Target, the co-chaperonin GroES of Streptococcus anginosus: MLKPLGDRVVLKVEEKEQKVGGFVIAGAGQDATKTAKVVAAGDGIRTLNGELVAPSVKAGDTVLVESHAGIEVKDGEEKYLVVNEANILAIVE

Starting binder, an antibody Fv: VH: DVQLVESGGGLVQPGGSRKLSCAASGFLFDLYRMHWVRQAPEKGLEWVAYILASGSKKYYADTVKGRFTISRDNPKNTLFLQMTSLRSEDTAMYYCARYEFGVSGIWEGMDVWGAGTTVTVSS VL: DIQLTQSPASLAVSLGQRVTISCRASESVSDDGNDYMQWYQQKPGQPPKLLIYAADNLESGVPARFSGSGSGTDFSLNIHPVEEDDIAMYFCQQDLSGPLTFGGGTKLEIK

Predicted starting complex, target first:
Amino acid sequence: MLKPLGDRVVLKVEEKEQKVGGFVIAGAGQDATKTAKVVAAGDGIRTLNGELVAPSVKAGDTVLVESHAGIEVKDGEEKYLVVNEANILAIVE
Amino acid sequence: DVQLVESGGGLVQPGGSRKLSCAASGFLFDLYRMHWVRQAPEKGLEWVAYILASGSKKYYADTVKGRFTISRDNPKNTLFLQMTSLRSEDTAMYYCARYEFGVSGIWEGMDVWGAGTTVTVSS
Amino acid sequence: DIQLTQSPASLAVSLGQRVTISCRASESVSDDGNDYMQWYQQKPGQPPKLLIYAADNLESGVPARFSGSGSGTDFSLNIHPVEEDDIAMYFCQQDLSGPLTFGGGTKLEIK
């Protein structure tokens, strides 16, 4: 499993649920944002005073992220997206 | 190592019931849509059903709608297919499959398959 | 429902030759610049194995002698050069619209 450094966050992008006669529609890649599950979050970044500030997200959270943010990485046969915390727009409740 | 293992097949009489299981290991099961696909002897592939990662939505082929129920137990990494009112045409090898969703937002197909379990409907 | 028609139903070729397998959809399986067509290989006694996704993307671990092409209603799987390990059934599959459907399959044999 990837261990992200700093303010980086490992995400698994979620398919978008849409309803058309009970079937999911393709084409989710056209949206400005996408939903993902947080798999792992880094330990954070240090302030000028030396304090470690952890990311606002943790493993298990569902988040909203900009569609073009981050880098695809593979861990074995698993595909993940690695972003900086700044690219995470919101936690989805 | 990513693995899917089906079980629960066997011989069953017409009108009978059977519950198939698919045990998943080596990946974060609750992040993936899962499918059942069947293949009659010496025939092609027929999609049967799929269930979203959360279990919130379920979809069925018309040939099984009302008779089969797909479900999942995410804490136990297990996918199920409850079959009822079985008919001779339901005789097939039943595969479970993981469906991959790419980081770019498109579906990438059934990238992991189990070895299958055989259901035979005969008197 | 989107029906997929594969051709030919079977063929036999010599090692090293090129094989082209066709898959024709009853309606377009393309949307927003994406092609929702997959190709699978099934060797005797084995489950299917993903070869190509989204028309022309090679799945990890699949040899480069496999390639896919096409858009809309007409898609092809190409194998060149054909090797003995390629003796199998090949299936196309669409996931643009429910229900998901497979082609009828193409059997490849070596002369």

H: and L: denote the binder's heavy and light chains, each numbered sequentially, and target residues have no prefix. The starting site is rich in charge: H:R33 pairs with E15, H:R98 with E78, H:E100 with K12 and H:E108 with K79. In CDR-H3, H:F101 lies along V13 to E15, and H:V103 rests against V13, E72 and Y80. All complexes described here are computed, and every effect on binding is estimated from those models rather than measured.

The first mutant is H:Y32W + H:S54R + H:G105I. H:Y32 lies against K12 and hydrogen-bonds to E78, H:S54 has no stable contact, and H:G105 grazes A28. The combination is predicted to impair binding severely. No reliable complex emerges. Every replacement adds bulk, so crowding is plausible, but no single mutation can be blamed.

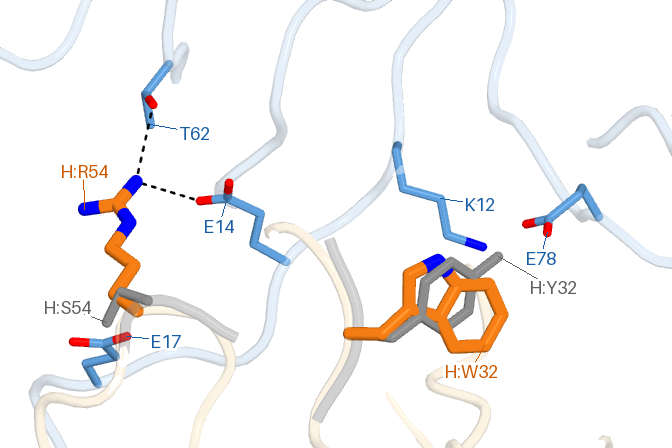
H:Y32W and H:S54R near K12, E14, E17 and E78, with old side chains in gray, new ones in orange and target residues in blue. Dashes in these pictures mark polar contacts in a single prediction; the text counts only contacts that most of the models share.

L:G98V adds a side chain at a CDR-L3 position with no consistent target contact. It is predicted to improve binding and becomes the best design so far. The valine packs against Q18 and V20, while its backbone hydrogen-bonds to those of K19 and G21. H:Y50 also engages Q18. A small β-branched residue probably favors the extended backbone needed to pair with this target loop, while covering the nonpolar V20.

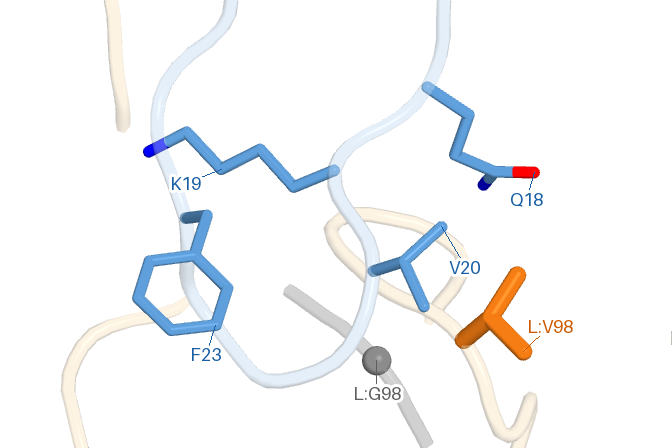
L:G98V beside Q18, K19, V20 and F23.

H:R33Y + H:Y50W + L:Y36I replaces residues that all make polar contacts: H:R33 with E15 and Q18, H:Y50 with Q18, and L:Y36 with K16. This mutant is expected to hurt badly, and the model cannot place it with confidence. Losing the charge opposite E15 together with the tyrosine hydroxyls may leave this polar stretch short of partners.

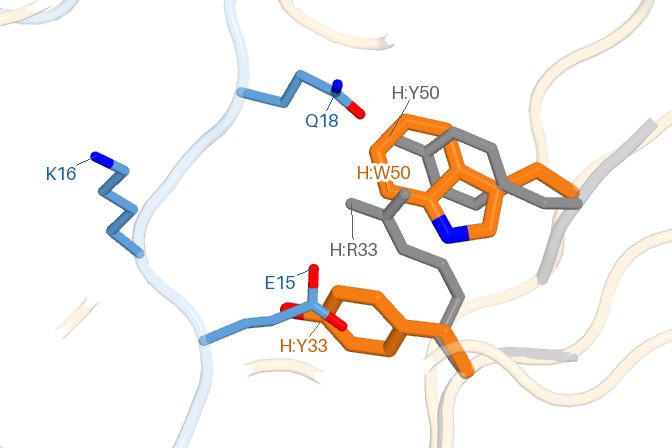
H:R33Y and H:Y50W, overlaid on the earlier design's pose, with E15, K16 and Q18.

In CDR-H1, H:F27Q exchanges a ring that rests on E78 for an amide. The mutation is predicted to be harmful. Glutamine touches M1 instead, H:L28 shifts from M1 to E78 and Y80, and the hydrogen bond from H:G105 to K16 disappears. The phenylalanine may help shape its loop, which would explain effects beyond its own contact.

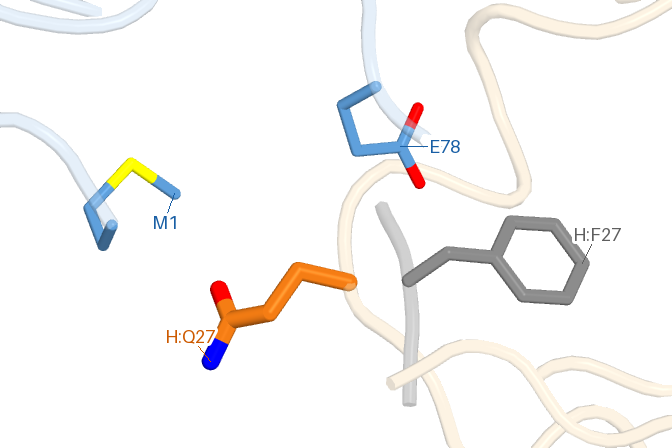
H:F27Q with M1 and E78.

H:V103L + H:W107Y + L:V98G alters several packing residues. H:V103 sits among V13, E72, Y80 and L81, H:W107 lines K16 to Q18 and hydrogen-bonds to E15, and L:V98 holds Q18 to G21. Binding is predicted to be strongly impaired, with no dependable pose. The starting design docks with glycine at L:98, so the heavy-chain mutations probably contribute to the loss.

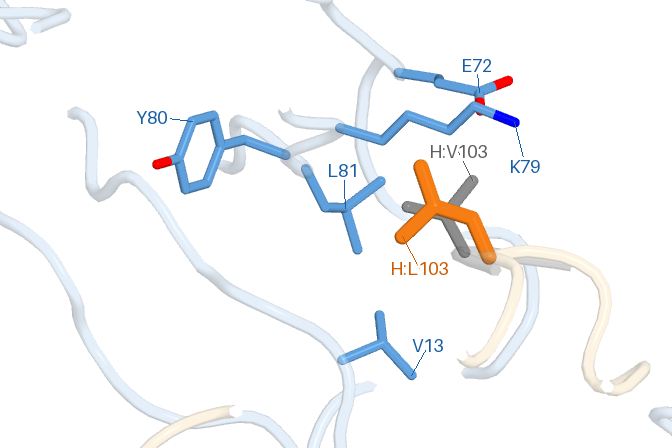
H:V103L among V13, E72, K79, Y80 and L81.

In H:G105D + L:Y36R + L:S97V, the original glycine and tyrosine both hydrogen-bond to K16, and the serine touches K19. The set is expected to hurt. Aspartate forms a salt bridge with K16, and valine spreads over K19 to G21, but arginine finds no stable partner. H:F101 and H:W107 also lose contact with K16. The new charge pair apparently does not make up for the lost aromatic packing around this lysine.

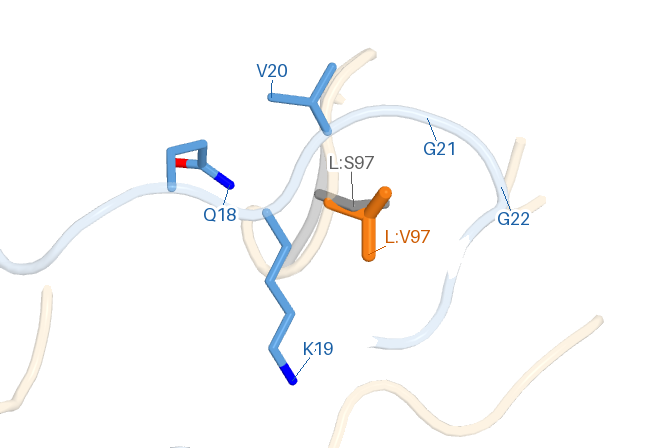
L:S97V alongside Q18, K19, V20, G21 and G22.

The next mutant is H:Y32D + H:V103I + L:D32S. H:Y32 covers K12 and E78, H:V103 occupies its patch by E72 and L81, and L:D32 only brushes G29. A large impairment of binding is predicted, and no credible complex forms. Aspartate might be repelled by E78, or isoleucine might fit poorly, but the effects cannot be separated.

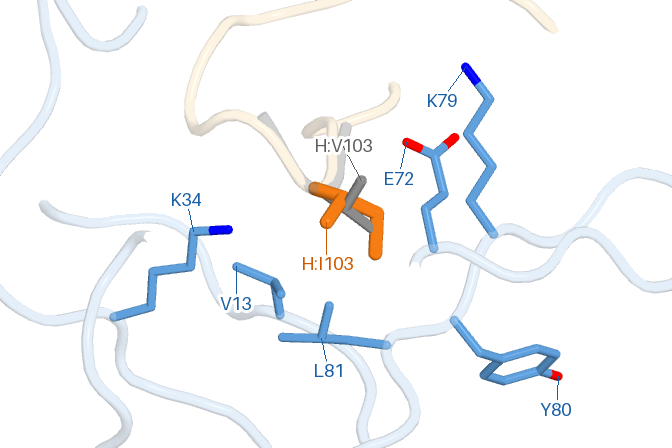
H:V103I with V13, K34, E72, K79, Y80 and L81.

L:D35N removes a charge from a CDR-L1 residue that has no regular contact with the target. It is predicted to be harmless but brings no gain, and is not kept. Asparagine likewise stays clear of the target, which probably explains the indifference.

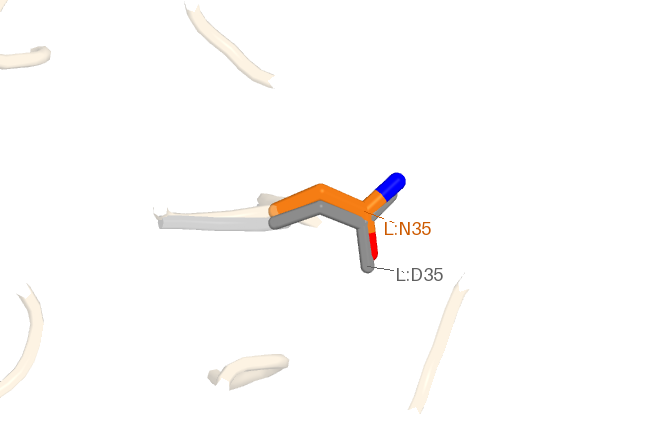
L:D35N, with no target residue close enough to draw.

H:G105N + L:D95N + L:L100H changes residues facing K16 and Q18. Backbone hydrogen bonds link H:G105 to K16 and L:D95 to Q18, while L:L100 scarcely reaches Q18. The mutant is predicted to be very harmful and yields no trustworthy pose. Side-chain swaps need not remove backbone bonds, so altered loop shapes are a possible cause.

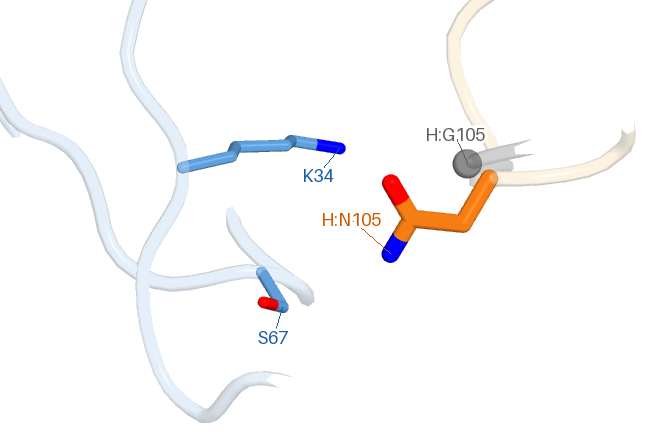
H:G105N with K34 and S67.

In H:Y32F + H:L52R + H:D111N, the tyrosine packs against K12 and E78, while the leucine and aspartate make only glancing contact with E15 and E77, respectively. These mutations are predicted to improve binding, and all are carried forward. Phenylalanine preserves the ring's packing, and asparagine hydrogen-bonds to the E77 backbone. Arginine forms salt bridges with E15 and E17 and also bonds to the E15 backbone. Better charge matching with these acidic patches is a likely reason, though this mutant alone cannot apportion the gain.

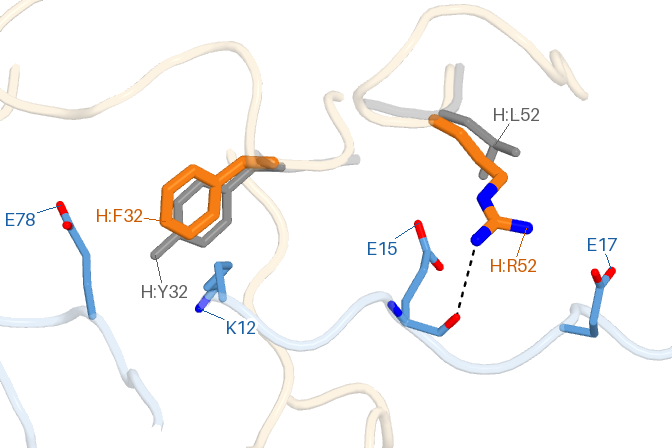
H:Y32F and H:L52R with K12, E15, E17 and E78.

H:A53S adds a hydroxyl at a CDR-H2 position with no lasting target contact. Predicted binding is essentially unchanged, so alanine stays. The serine finds no steady partner on the target either.

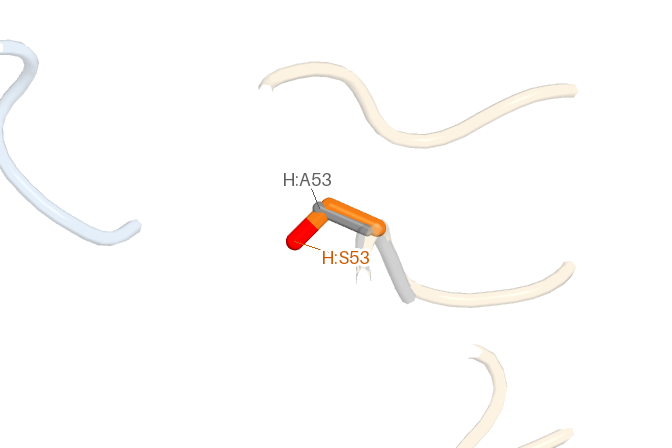
H:A53S, with no target residue within drawing range.

H:A53S + H:K58T + H:F101Q combines that mutation with others. H:A53 and H:K58 do not engage the target, whereas H:F101 runs along K12 to E15. Together they are predicted to impair binding. Glutamine packs only on E15, serine makes a backbone hydrogen bond to E15, and threonine remains free. H:G105 loses its bond to K16, and H:W107 loses E15. Since H:A53S alone is neutral, the cost probably involves the other mutations or their interplay.

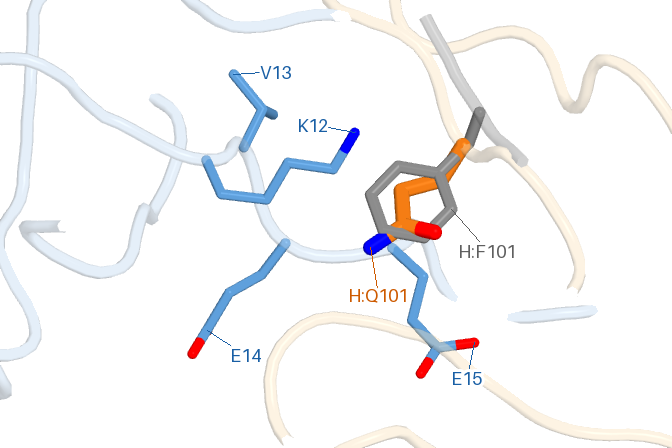
H:F101Q next to K12, V13, E14 and E15.

H:R33L + H:E100R + L:D32I changes a set of charged residues. H:R33 pairs with E15 and bonds to Q18, H:E100 pairs with K12 and bonds to the K79 backbone, and L:D32 skims K16. The mutant is expected to hurt greatly and has no well-defined pose. It removes a partner of E15 and puts a positive charge beside target lysines, either of which could be costly.

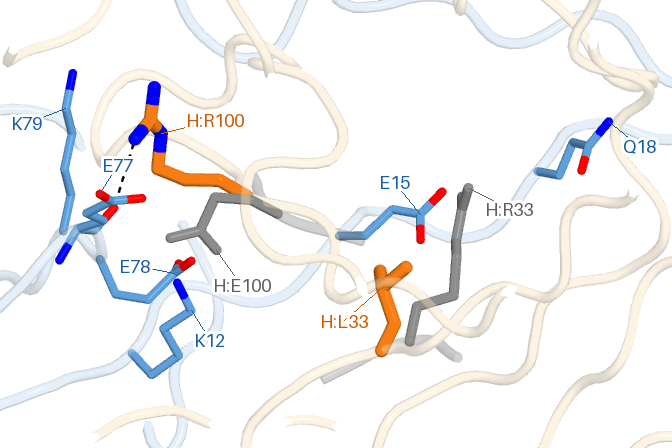
H:E100R and H:R33L with K12, E15, Q18, E77, E78 and K79.

H:R52S shortens the side chain that bridges E15 and E17. This single mutation is predicted to be highly harmful. Serine makes no stable contact, and the backbone links from H:E100 to K79 and from H:G105 to K16 also vanish. The long, positive side chain therefore appears to anchor the interface, which supports a role for H:L52R in the earlier gain.

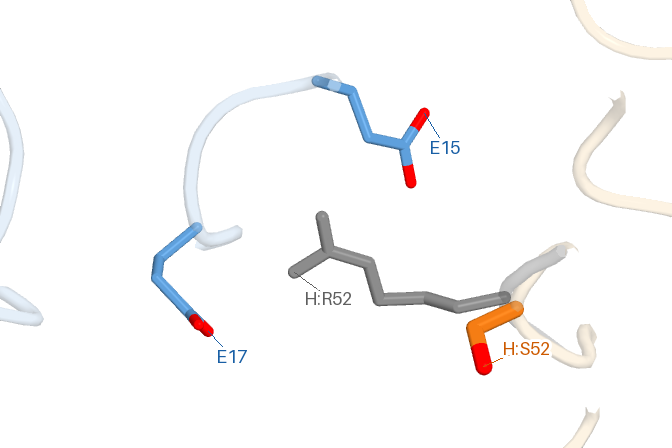
H:R52S opposite E15 and E17.

H:Y99Q + H:F101Q + H:M110I lies wholly in CDR-H3. Of the original residues, only H:F101 contacts the target, along K12 to E15. The combination is expected to help and becomes the best design so far. H:Q101 packs against K12, makes a backbone hydrogen bond to it and bonds to the V13 backbone. H:E100 gains packing on K79, although H:W107 releases E15 and H:N111 releases E77. H:Q99 and H:I110 stay off the target. Because H:F101Q also occurs in a poorer mutant, these neighbors may reshape the loop so that glutamine can reach the strand.

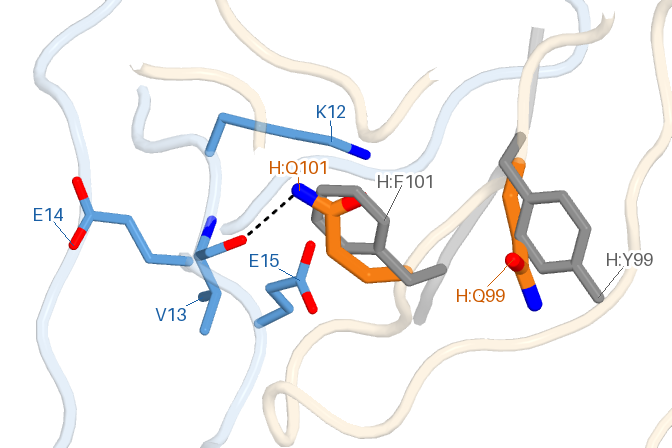
H:F101Q and H:Y99Q with K12, V13, E14 and E15.

H:G102T + H:V103L + H:G105S enlarges the tip of CDR-H3. H:G102 lightly touches V13, H:V103 packs against E72 and L81 with a backbone bond to K34, and H:G105 pairs with the K16 backbone. The mutant is predicted to impair binding sharply. Leucine retains the valine's contacts and adds V13, serine still bonds to K16, and threonine has no steady partner. However, H:Q101 loses its bond to K12, and H:R52 its bond to the E15 backbone. The extra bulk, or the loss of glycine flexibility, may displace the loop.

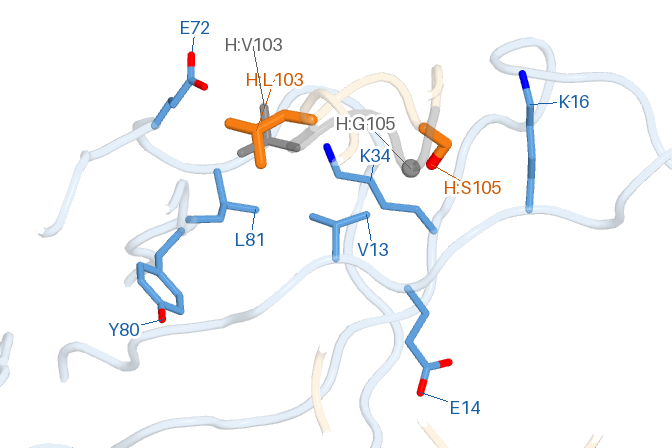
H:V103L and H:G105S with V13, E14, K16, K34, E72, Y80 and L81.

L:D32L puts a hydrophobic residue in place of an aspartate that just reaches A28 to Q30. It is predicted to be neutral and is not adopted. Leucine only grazes A28, probably burying too little surface to matter.

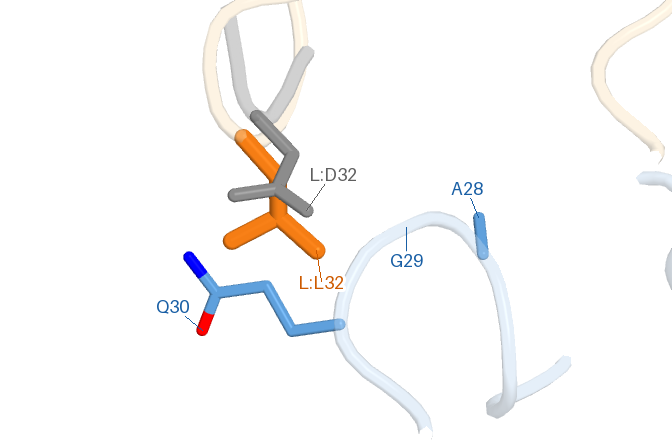
L:D32L near A28, G29 and Q30.

The best design overall carries L:G98V + H:Y32F + H:L52R + H:D111N + H:Y99Q + H:F101Q + H:M110I. It has a confidently modelled interface and is predicted to bind far better than the starting Fv.

Final sequence: VH: DVQLVESGGGLVQPGGSRKLSCAASGFLFDLFRMHWVRQAPEKGLEWVAYIRASGSKKYYADTVKGRFTISRDNPKNTLFLQMTSLRSEDTAMYYCARQEQGVSGIWEGINVWGAGTTVTVSS VL: DIQLTQSPASLAVSLGQRVTISCRASESVSDDGNDYMQWYQQKPGQPPKLLIYAADNLESGVPARFSGSGSGTDFSLNIHPVEEDDIAMYFCQQDLSVPLTFGGGTKLEIK

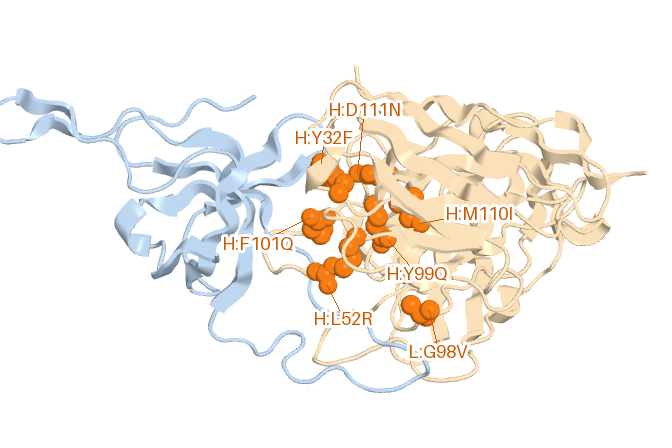
The whole final complex, with the target in pale blue, the binder in pale orange and side chains that differ from the start as orange spheres.

The predictions favor a binder that matches the charges of this site and follows the target's backbone from K12 to G21. The clearest single-mutation evidence supports arginine at H:52, facing E15 and E17, and valine at L:98, packing on Q18 and V20. H:R33 and H:K57 add positive charge opposite E15 and E17, H:R98 meets E78, and the acidic H:E100 and H:E108 meet K12 and K79. Aromatic residues supply packing, with H:F32 against K12 and E78, H:Y50 against Q18, and H:W107 along K16 to Q18. Glutamine suits H:101 when accompanied by H:Q99 and H:I110.

The models also favor keeping the CDR-H3 tip small, with valine at H:103 and glycine at H:105. Every mutant altering either position fares worse, although each carries other mutations too. Shortening H:R52 to serine and replacing H:F27 with glutamine are each disfavored, as are combinations that remove or reverse the charges at H:33 and H:100. The single mutations tried at the peripheral positions H:53, L:32 and L:35 offer no predicted benefit.